# Shaping a minibinder against 5-hydroxyisourate hydrolase

The target is 5-hydroxyisourate hydrolase from Mycosphaerellales: MADSPRPFITCHVLDTVAGKPGPGIAVHLRLLSPLPYPTNSSSEPYLWTAKTNSDGRVTGWEPSPPSSSSSSSPPSSSSAEPTELNAVVAQLKRELNEEEQMLFSLTFETEKYYGKGKTFWPEVELRFAAQRGEAHYHVPLLLGPWSYTTYRGS

The starting binder has 67 residues: GLRLKLLRLTVTRFEDDDGEYKYKYTIVIVLEDDDGDDIIIVINIVVDAETGEIVDVTVTIFIIKKQ

This is the structural model for those sequences.
Amino acid sequence: MADSPRPFITCHVLDTVAGKPGPGIAVHLRLLSPLPYPTNSSSEPYLWTAKTNSDGRVTGWEPSPPSSSSSSSPPSSSSAEPTELNAVVAQLKRELNEEEQMLFSLTFETEKYYGKGKTFWPEVELRFAAQRGEAHYHVPLLLGPWSYTTYRGS
Amino acid sequence: GLRLKLLRLTVTRFEDDDGEYKYKYTIVIVLEDDDGDDIIIVINIVVDAETGEIVDVTVTIFIIKKQ
């Protein structure tokens, strides 16, 4: 197994109509609720970005914006506020009760992948609820230029 | 055994490089094996829109390992 820990959320794009993976697709992961701290300035939600690799997978995330460009989004009242996905999730799991869920969205930049005029989808956004008791979520996108399917993966 | 998780058929119409219209039928089958891996079978069938003849069949198999 890899040396780094598995992200709480992974995803995978398969271009089913072309019969191949969907590589190089920009993907944005957003925590919609609940937020573990008061929002970073301007009420921005927690956001992470990645691109799918040659197999169409996202296996790691970067916080957005990066630390070097974060002057407009200062942290909450605590300088120790985590920004890595797994650290944010671990904090939420300590604070949530059994009835509370974490709401996430994944946004896939599909028009850039297919080209203008070559797809119905300017982007694909998938919203899902995650439970505090689950170790991991995998979200496959079975993508076509005029239809798509998703399901909860293993 | 194998457990069926998803079966989907979609159809699109497109114009090929020669300006001839085709239909592309895409069949996606998602199966889960006993190890929890997904086996995704994608069948693409291209049909000439004028004649109804099958002009191409492609089968692609993806395996998504659990973990």

Four binder strands lie against a site built from target strands and loops. It includes H12, L14, T16, V17, G19 and K20 near the target's N-terminus, along with H138 and the stretch from W146 to S154. All structures and binding outcomes here are computed, and none has been measured. Mutations are always in the binder, and each trial is compared with the best design so far.

## Trial 1

What do R8D, V30I and F62W do together? R8 grazes target T149, V30 rests on target Y151, and F62 covers target L14, K20 and P21.

Predicted binding is weaker. I30 adds target L142, W62 trades P21 for G19, and D8 remains marginal. These contacts do not explain the decline.

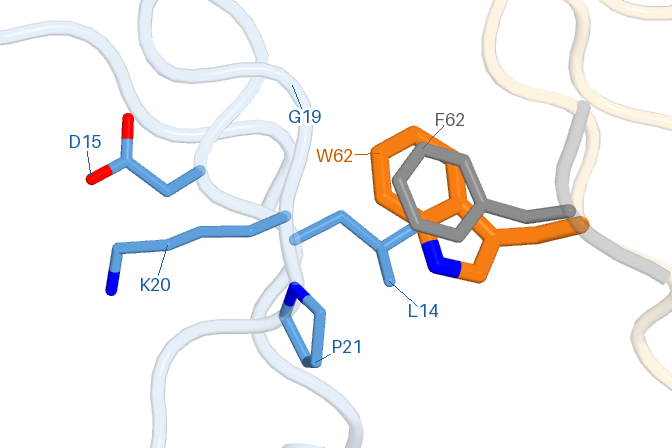
F62W beside target L14, G19, K20 and P21, with the old side chain gray, the new one orange and the target blue. Only one of the repeated predictions is pictured each time, with dashes for its possible hydrogen bonds; some don't hold up in repeat predictions, and the text doesn't count them.

## Trial 2

How does the binder respond to T12Y, D38L and T60V? T12 touches target W146, while D38 hydrogen-bonds to target Y151 and T60 to the backbone of target G19.

The design ranks lower, with no reliable placement on the target. Leucine and valine side chains cannot make those hydrogen bonds, which may be the reason.

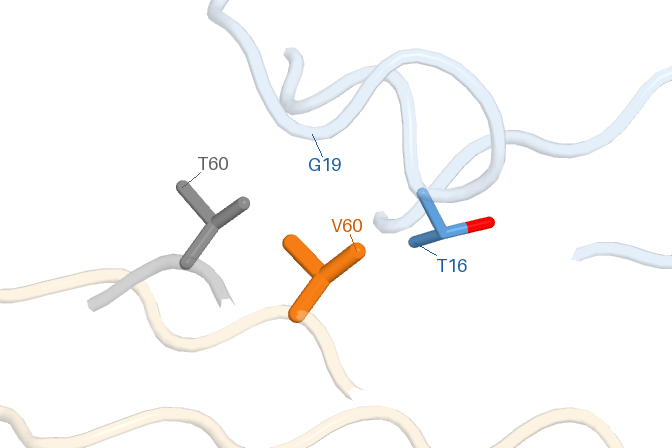
T60V with target T16 and G19.

## Trial 3

What about D38S, F62Y and I64L? D38 bonds to target Y151, F62 covers the target's L14 patch, and I64 meets target H12 and H138.

This combination comes out behind in the prediction. S38 keeps the bond but stops leaning on the ring, Y62 loses target K20, and L64 keeps both histidines. New binder bonds to target S154 apparently cannot offset the thinner packing.

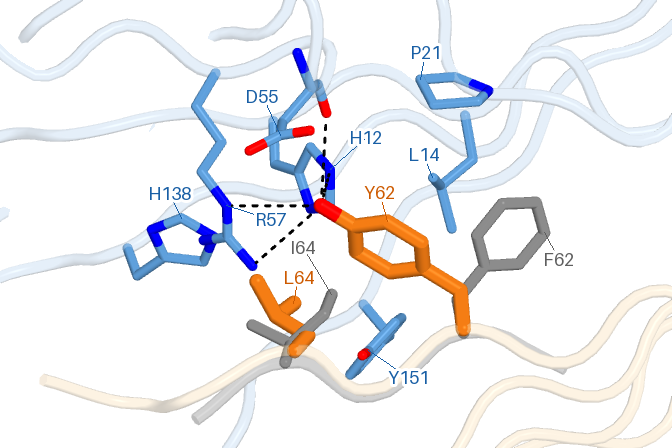
F62Y and I64L with target H12, L14, P21 and H138.

## Trial 4

Where do L9A, T10S and K24L lead? L9 has no lasting target contact, T10 skims target S147, and K24 lies against target V17 and bonds to its backbone.

The ranking hardly moves, and the starting design stays. L24 loses the bond and only brushes V17, while other contacts shift both ways. The lysine's bond therefore seems dispensable.

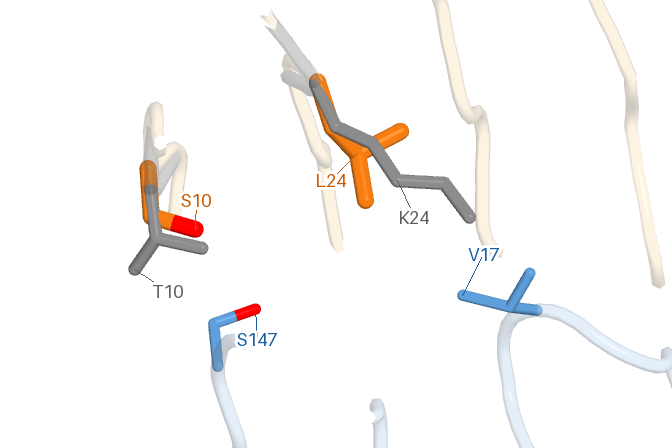
K24L and T10S with target V17 and S147, the old binder laid onto the new pose.

## Trial 5

What follows from T26M, I40M and F62N? T26 sits against target T16 and V17, and both I40 and F62 touch target L14.

The modelled interface deteriorates sharply, leaving the binder's position uncertain. Losing the ring at 62 plausibly uncovers a nonpolar patch, though either flexible methionine could contribute.

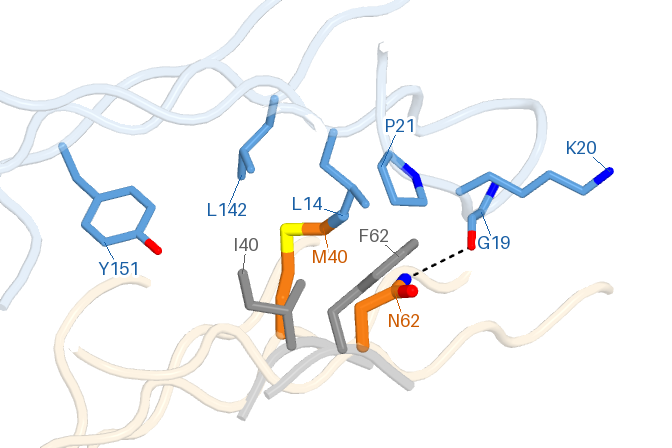
F62N and I40M with target L14, K20, P21 and L142.

## Trial 6

How do L6N, K66L and Q67N fare? L6 rests on target T149, K66 touches target S154, and Q67 grazes target R6 and S154.

They are predicted to be damaging. L66 adds target H138 and G153, but N6 retains only a faint touch on T149, and N67 loses S154. Giving up nonpolar contact at 6 may outweigh the gain.

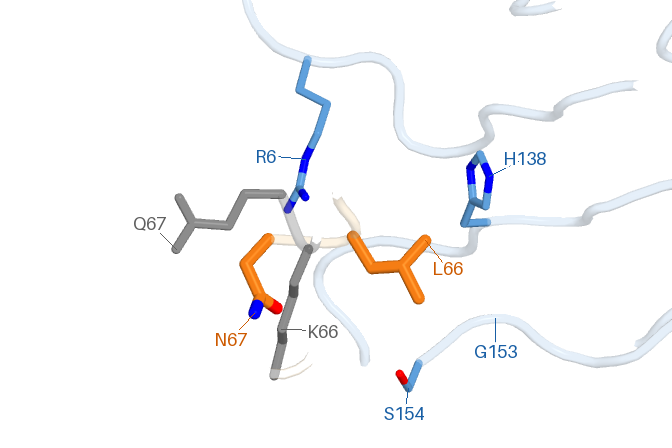
Q67N and K66L with target R6, H138, G153 and S154.

## Trial 7

What happens with T26L, T60N and I63D? T26 contacts target T16 and V17, T60 bonds to target G19, and I63 brushes target R57.

Predicted binding is much weaker, and no dependable pose emerges. Both threonines suit a strand and fit close to the target, so longer replacements may be awkward, but the cause is unresolved.

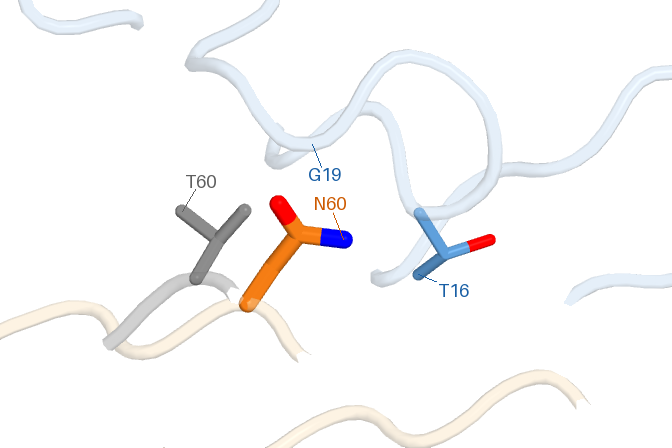
T60N beside target T16 and G19.

## Trial 8

What is the effect of L6M, I40L and F62Y? L6 touches target T149, while I40 and F62 share target L14.

The design ranks far lower and cannot be placed with confidence. Even conservative swaps alter branching or add a hydroxyl, which might disturb the fit around L14.

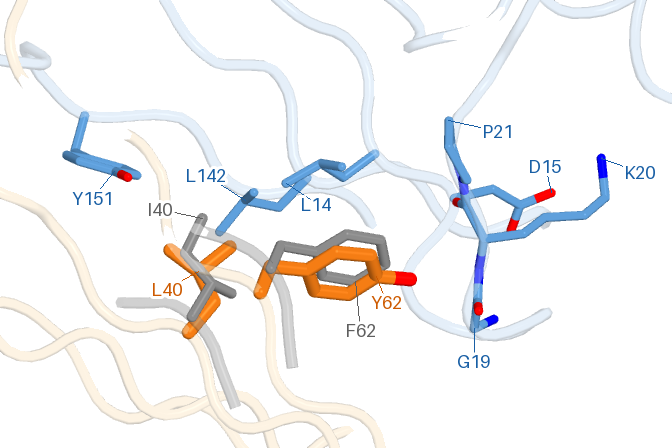
F62Y and I40L with target L14, K20, P21 and L142.

## Trial 9

How do R8T, N44S and I64F compare? R8 skims target T149, N44 bonds to the backbone of target T16 and V17, and I64 meets target H12 and H138.

The modelled interface deteriorates. S44 loses steady contact, F64 exchanges H138 for target R57, and binder T60 loses its bond. Serine is probably too short to replace the asparagine.

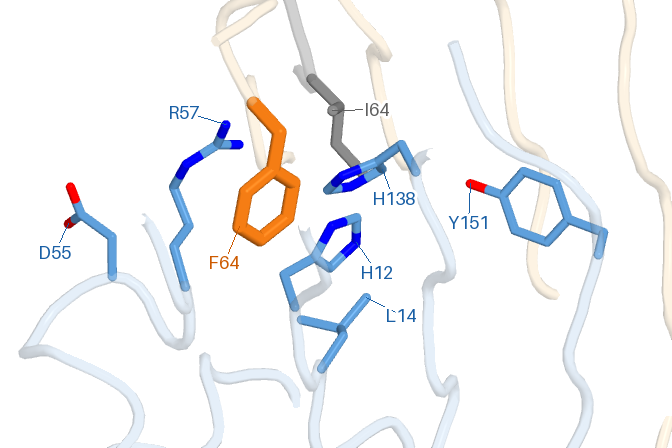
I64F with target H12, R57 and H138.

## Trial 10

What do R8D, V28I and F62W yield? R8 grazes target T149, V28 touches target T16, and F62 covers target L14, K20 and P21.

This design comes out ahead in the prediction, and all three mutations carry forward. D8 hydrogen-bonds to T149, I28 adds target L142, and W62 covers L14, G19 and K20. Trial 1 differs only in enlarging V30 instead of V28, suggesting that the extra methyl group fits better at 28.

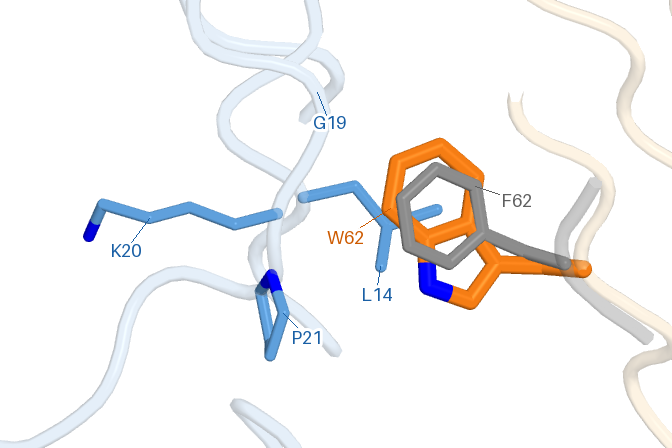
F62W with target L14, G19, K20 and P21.

## Trial 11

What comes of L6V, T26Q and I27T? L6 rests on target T149, T26 touches target T16 and V17, and I27 has no lasting target contact.

Predicted binding is stronger, making this the best design so far. V6 meets target Y151, and Q26 bonds to both the backbone and side chain of T16. Glutamine's reach and polar tip may compensate for binder K24 losing its bond to V17, although no mutation is tested alone.

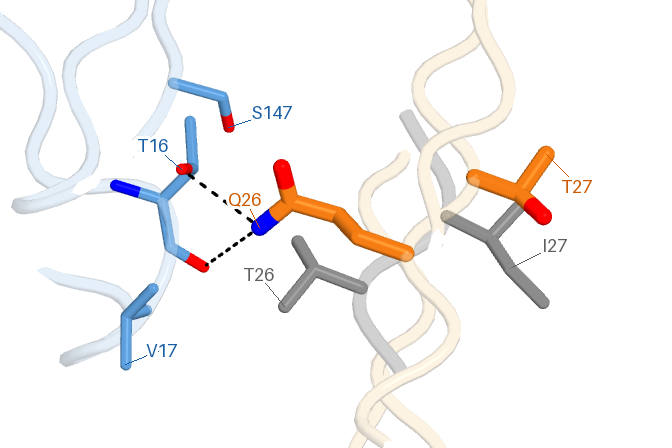
T26Q and I27T with target T16, V17 and S147.

## Trial 12

Where do Q26M, D38E and I40V leave the design? Q26 bonds to target T16, D38 bonds to target Y151, and I40 now touches target L142.

It ranks lower. E38 keeps Y151 and adds bonds to target S154, and V40 retains L142, but M26 merely brushes target T16 and S147. Losing the glutamine's bonds probably costs more than the additions return.

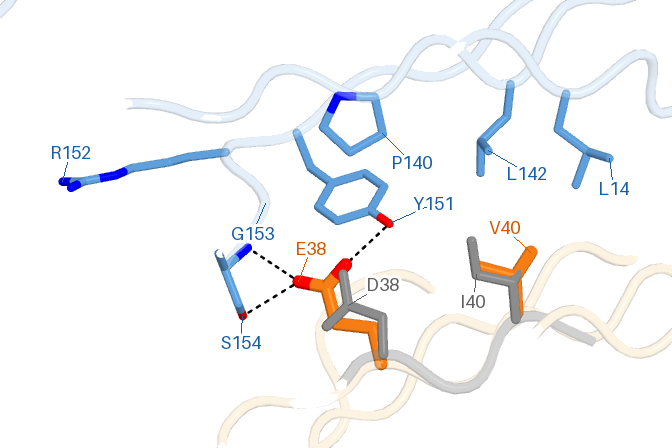
D38E and I40V with target L142, Y151, G153 and S154.

## Trial 13

What about V42L, N44L and Q67S? V42 touches target T16, and N44 bonds to its backbone. Q67 now bonds to target R6 and S154 and lies against target H136 and H138.

These mutations are predicted to be very damaging. L42 keeps its contact, but L44 cannot bond, binder Q26 loses a bond to T16, and S67 leaves both histidines. A weakened polar network around T16 is one likely cause.

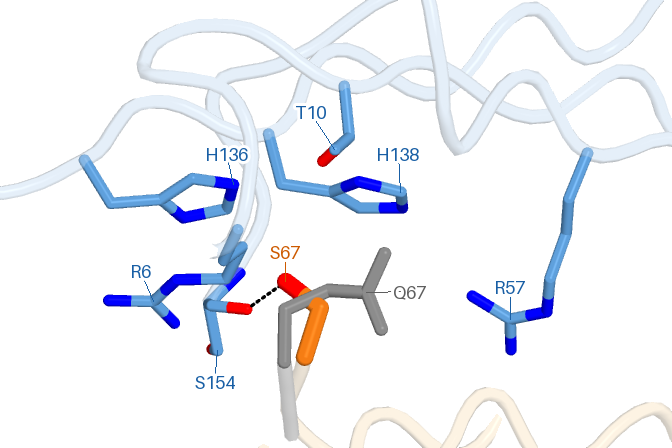
Q67S with target R6, H136, H138 and S154.

## Trial 14

How does the interface respond to T12A, K24L and K66P? T12 now only grazes target W146, K24 touches target V17, and K66 touches target S154.

The modelled interface improves greatly, and all three are kept. A12, L24 and binder F14 settle against W146, binder T10 meets target S147, and P66 only skims S154. A nonpolar cradle for the tryptophan is the likely benefit. K24L gave no net gain in trial 4, so its surroundings seem to matter.

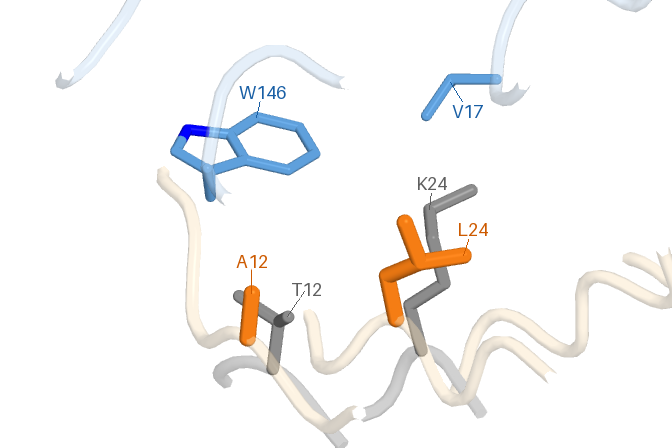
K24L and T12A with target V17 and W146.

## Trial 15

What do V6L, A12T and I64L bring? V6 rests on target Y151, A12 on target W146, and I64 on target H12.

Predicted binding weakens. All three contacts survive and L6 adds target T149, but binder T10 loses target S147. The larger residue at 12 may hold that strand slightly away, though the contacts leave this open.

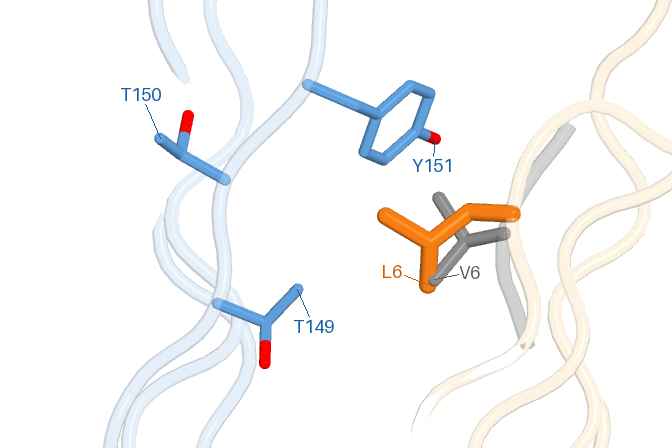
V6L with target T149, T150 and Y151.

## Trial 16

What results from V6Q, L24S and E32I? V6 touches target Y151, L24 touches target W146, and E32 brushes target S154.

The design falls far behind in the prediction. Q6 keeps Y151 and adds a bond to target T149, S24 still meets W146, and I32 remains marginal. The contacts alone do not explain this, but serine offers the tryptophan much less nonpolar surface.

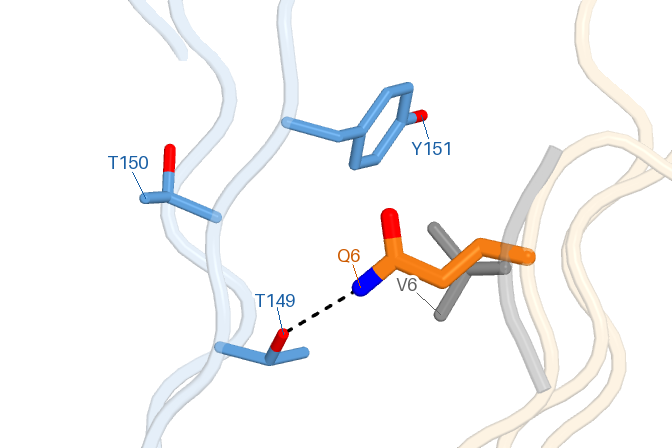
V6Q beside target T149, T150 and Y151.

## Trial 17

How do F14H, I28T and D38N fare? F14 lies against target W146, I28 meets target L142, and D38 bonds to and leans on target Y151.

They are predicted to be tolerated, ranking about level, and are not carried forward. H14 still meets W146 and N38 keeps its bond, while T28 only grazes L142. New bonds from binder T10 and E32 to target S147 and S154 may balance the reduced packing and binder K5's lost bond to S154.

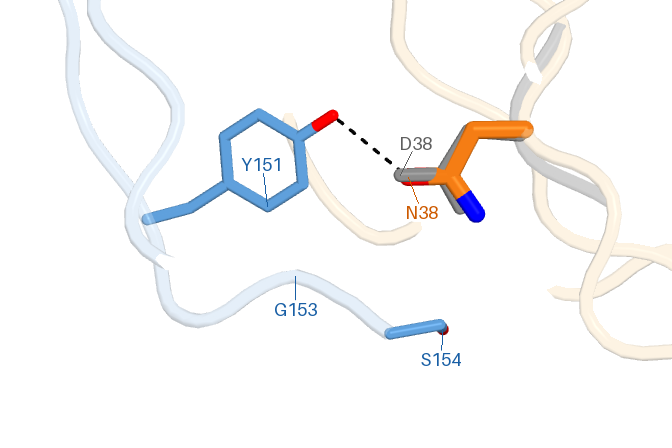
D38N with target Y151, G153 and S154.

## What this target wants

The overall best comes from trial 14 and ranks far above the start, with a confidently predicted interface: GLRLKVLDLTVARFEDDDGEYKYLYQTIIVLEDDDGDDIIIVINIVVDAETGEIVDVTVTIWIIKPQ

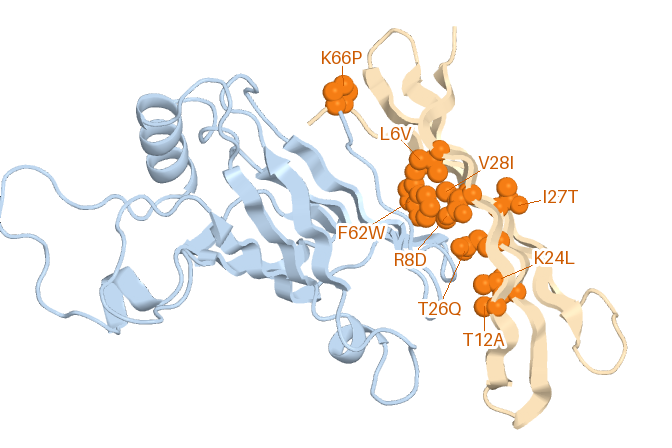
The final complex, with the target pale blue, the binder pale orange and side chains that differ from the start as orange spheres.

Because mutations came in groups, preferences at single positions are inferences. The predictions favor nonpolar cover for target W146, using a small residue at binder position 12, a ring at 14 and leucine at 24. They favor isoleucines at 28 and 40 against target L142, valines at 6 and 30 beside target Y151, a large aromatic at 62 over target L14, G19 and K20, and isoleucine at 64 against target H12.

The favored polar residues are those that reach a partner. Binder Q26 and N44 bond to target T16, D8 to target T149, and D38 to target Y151, where asparagine also appears acceptable. Binder Q67 ties into target R6, R57 and S154.

The predictions argue against nonpolar replacements at 26, 38 or 44, serine at 24, tyrosine or asparagine at 62, and replacing I40 or T60. Extra contacts did not reliably help when the same design gave up a well-placed hydrogen bond or nonpolar surface.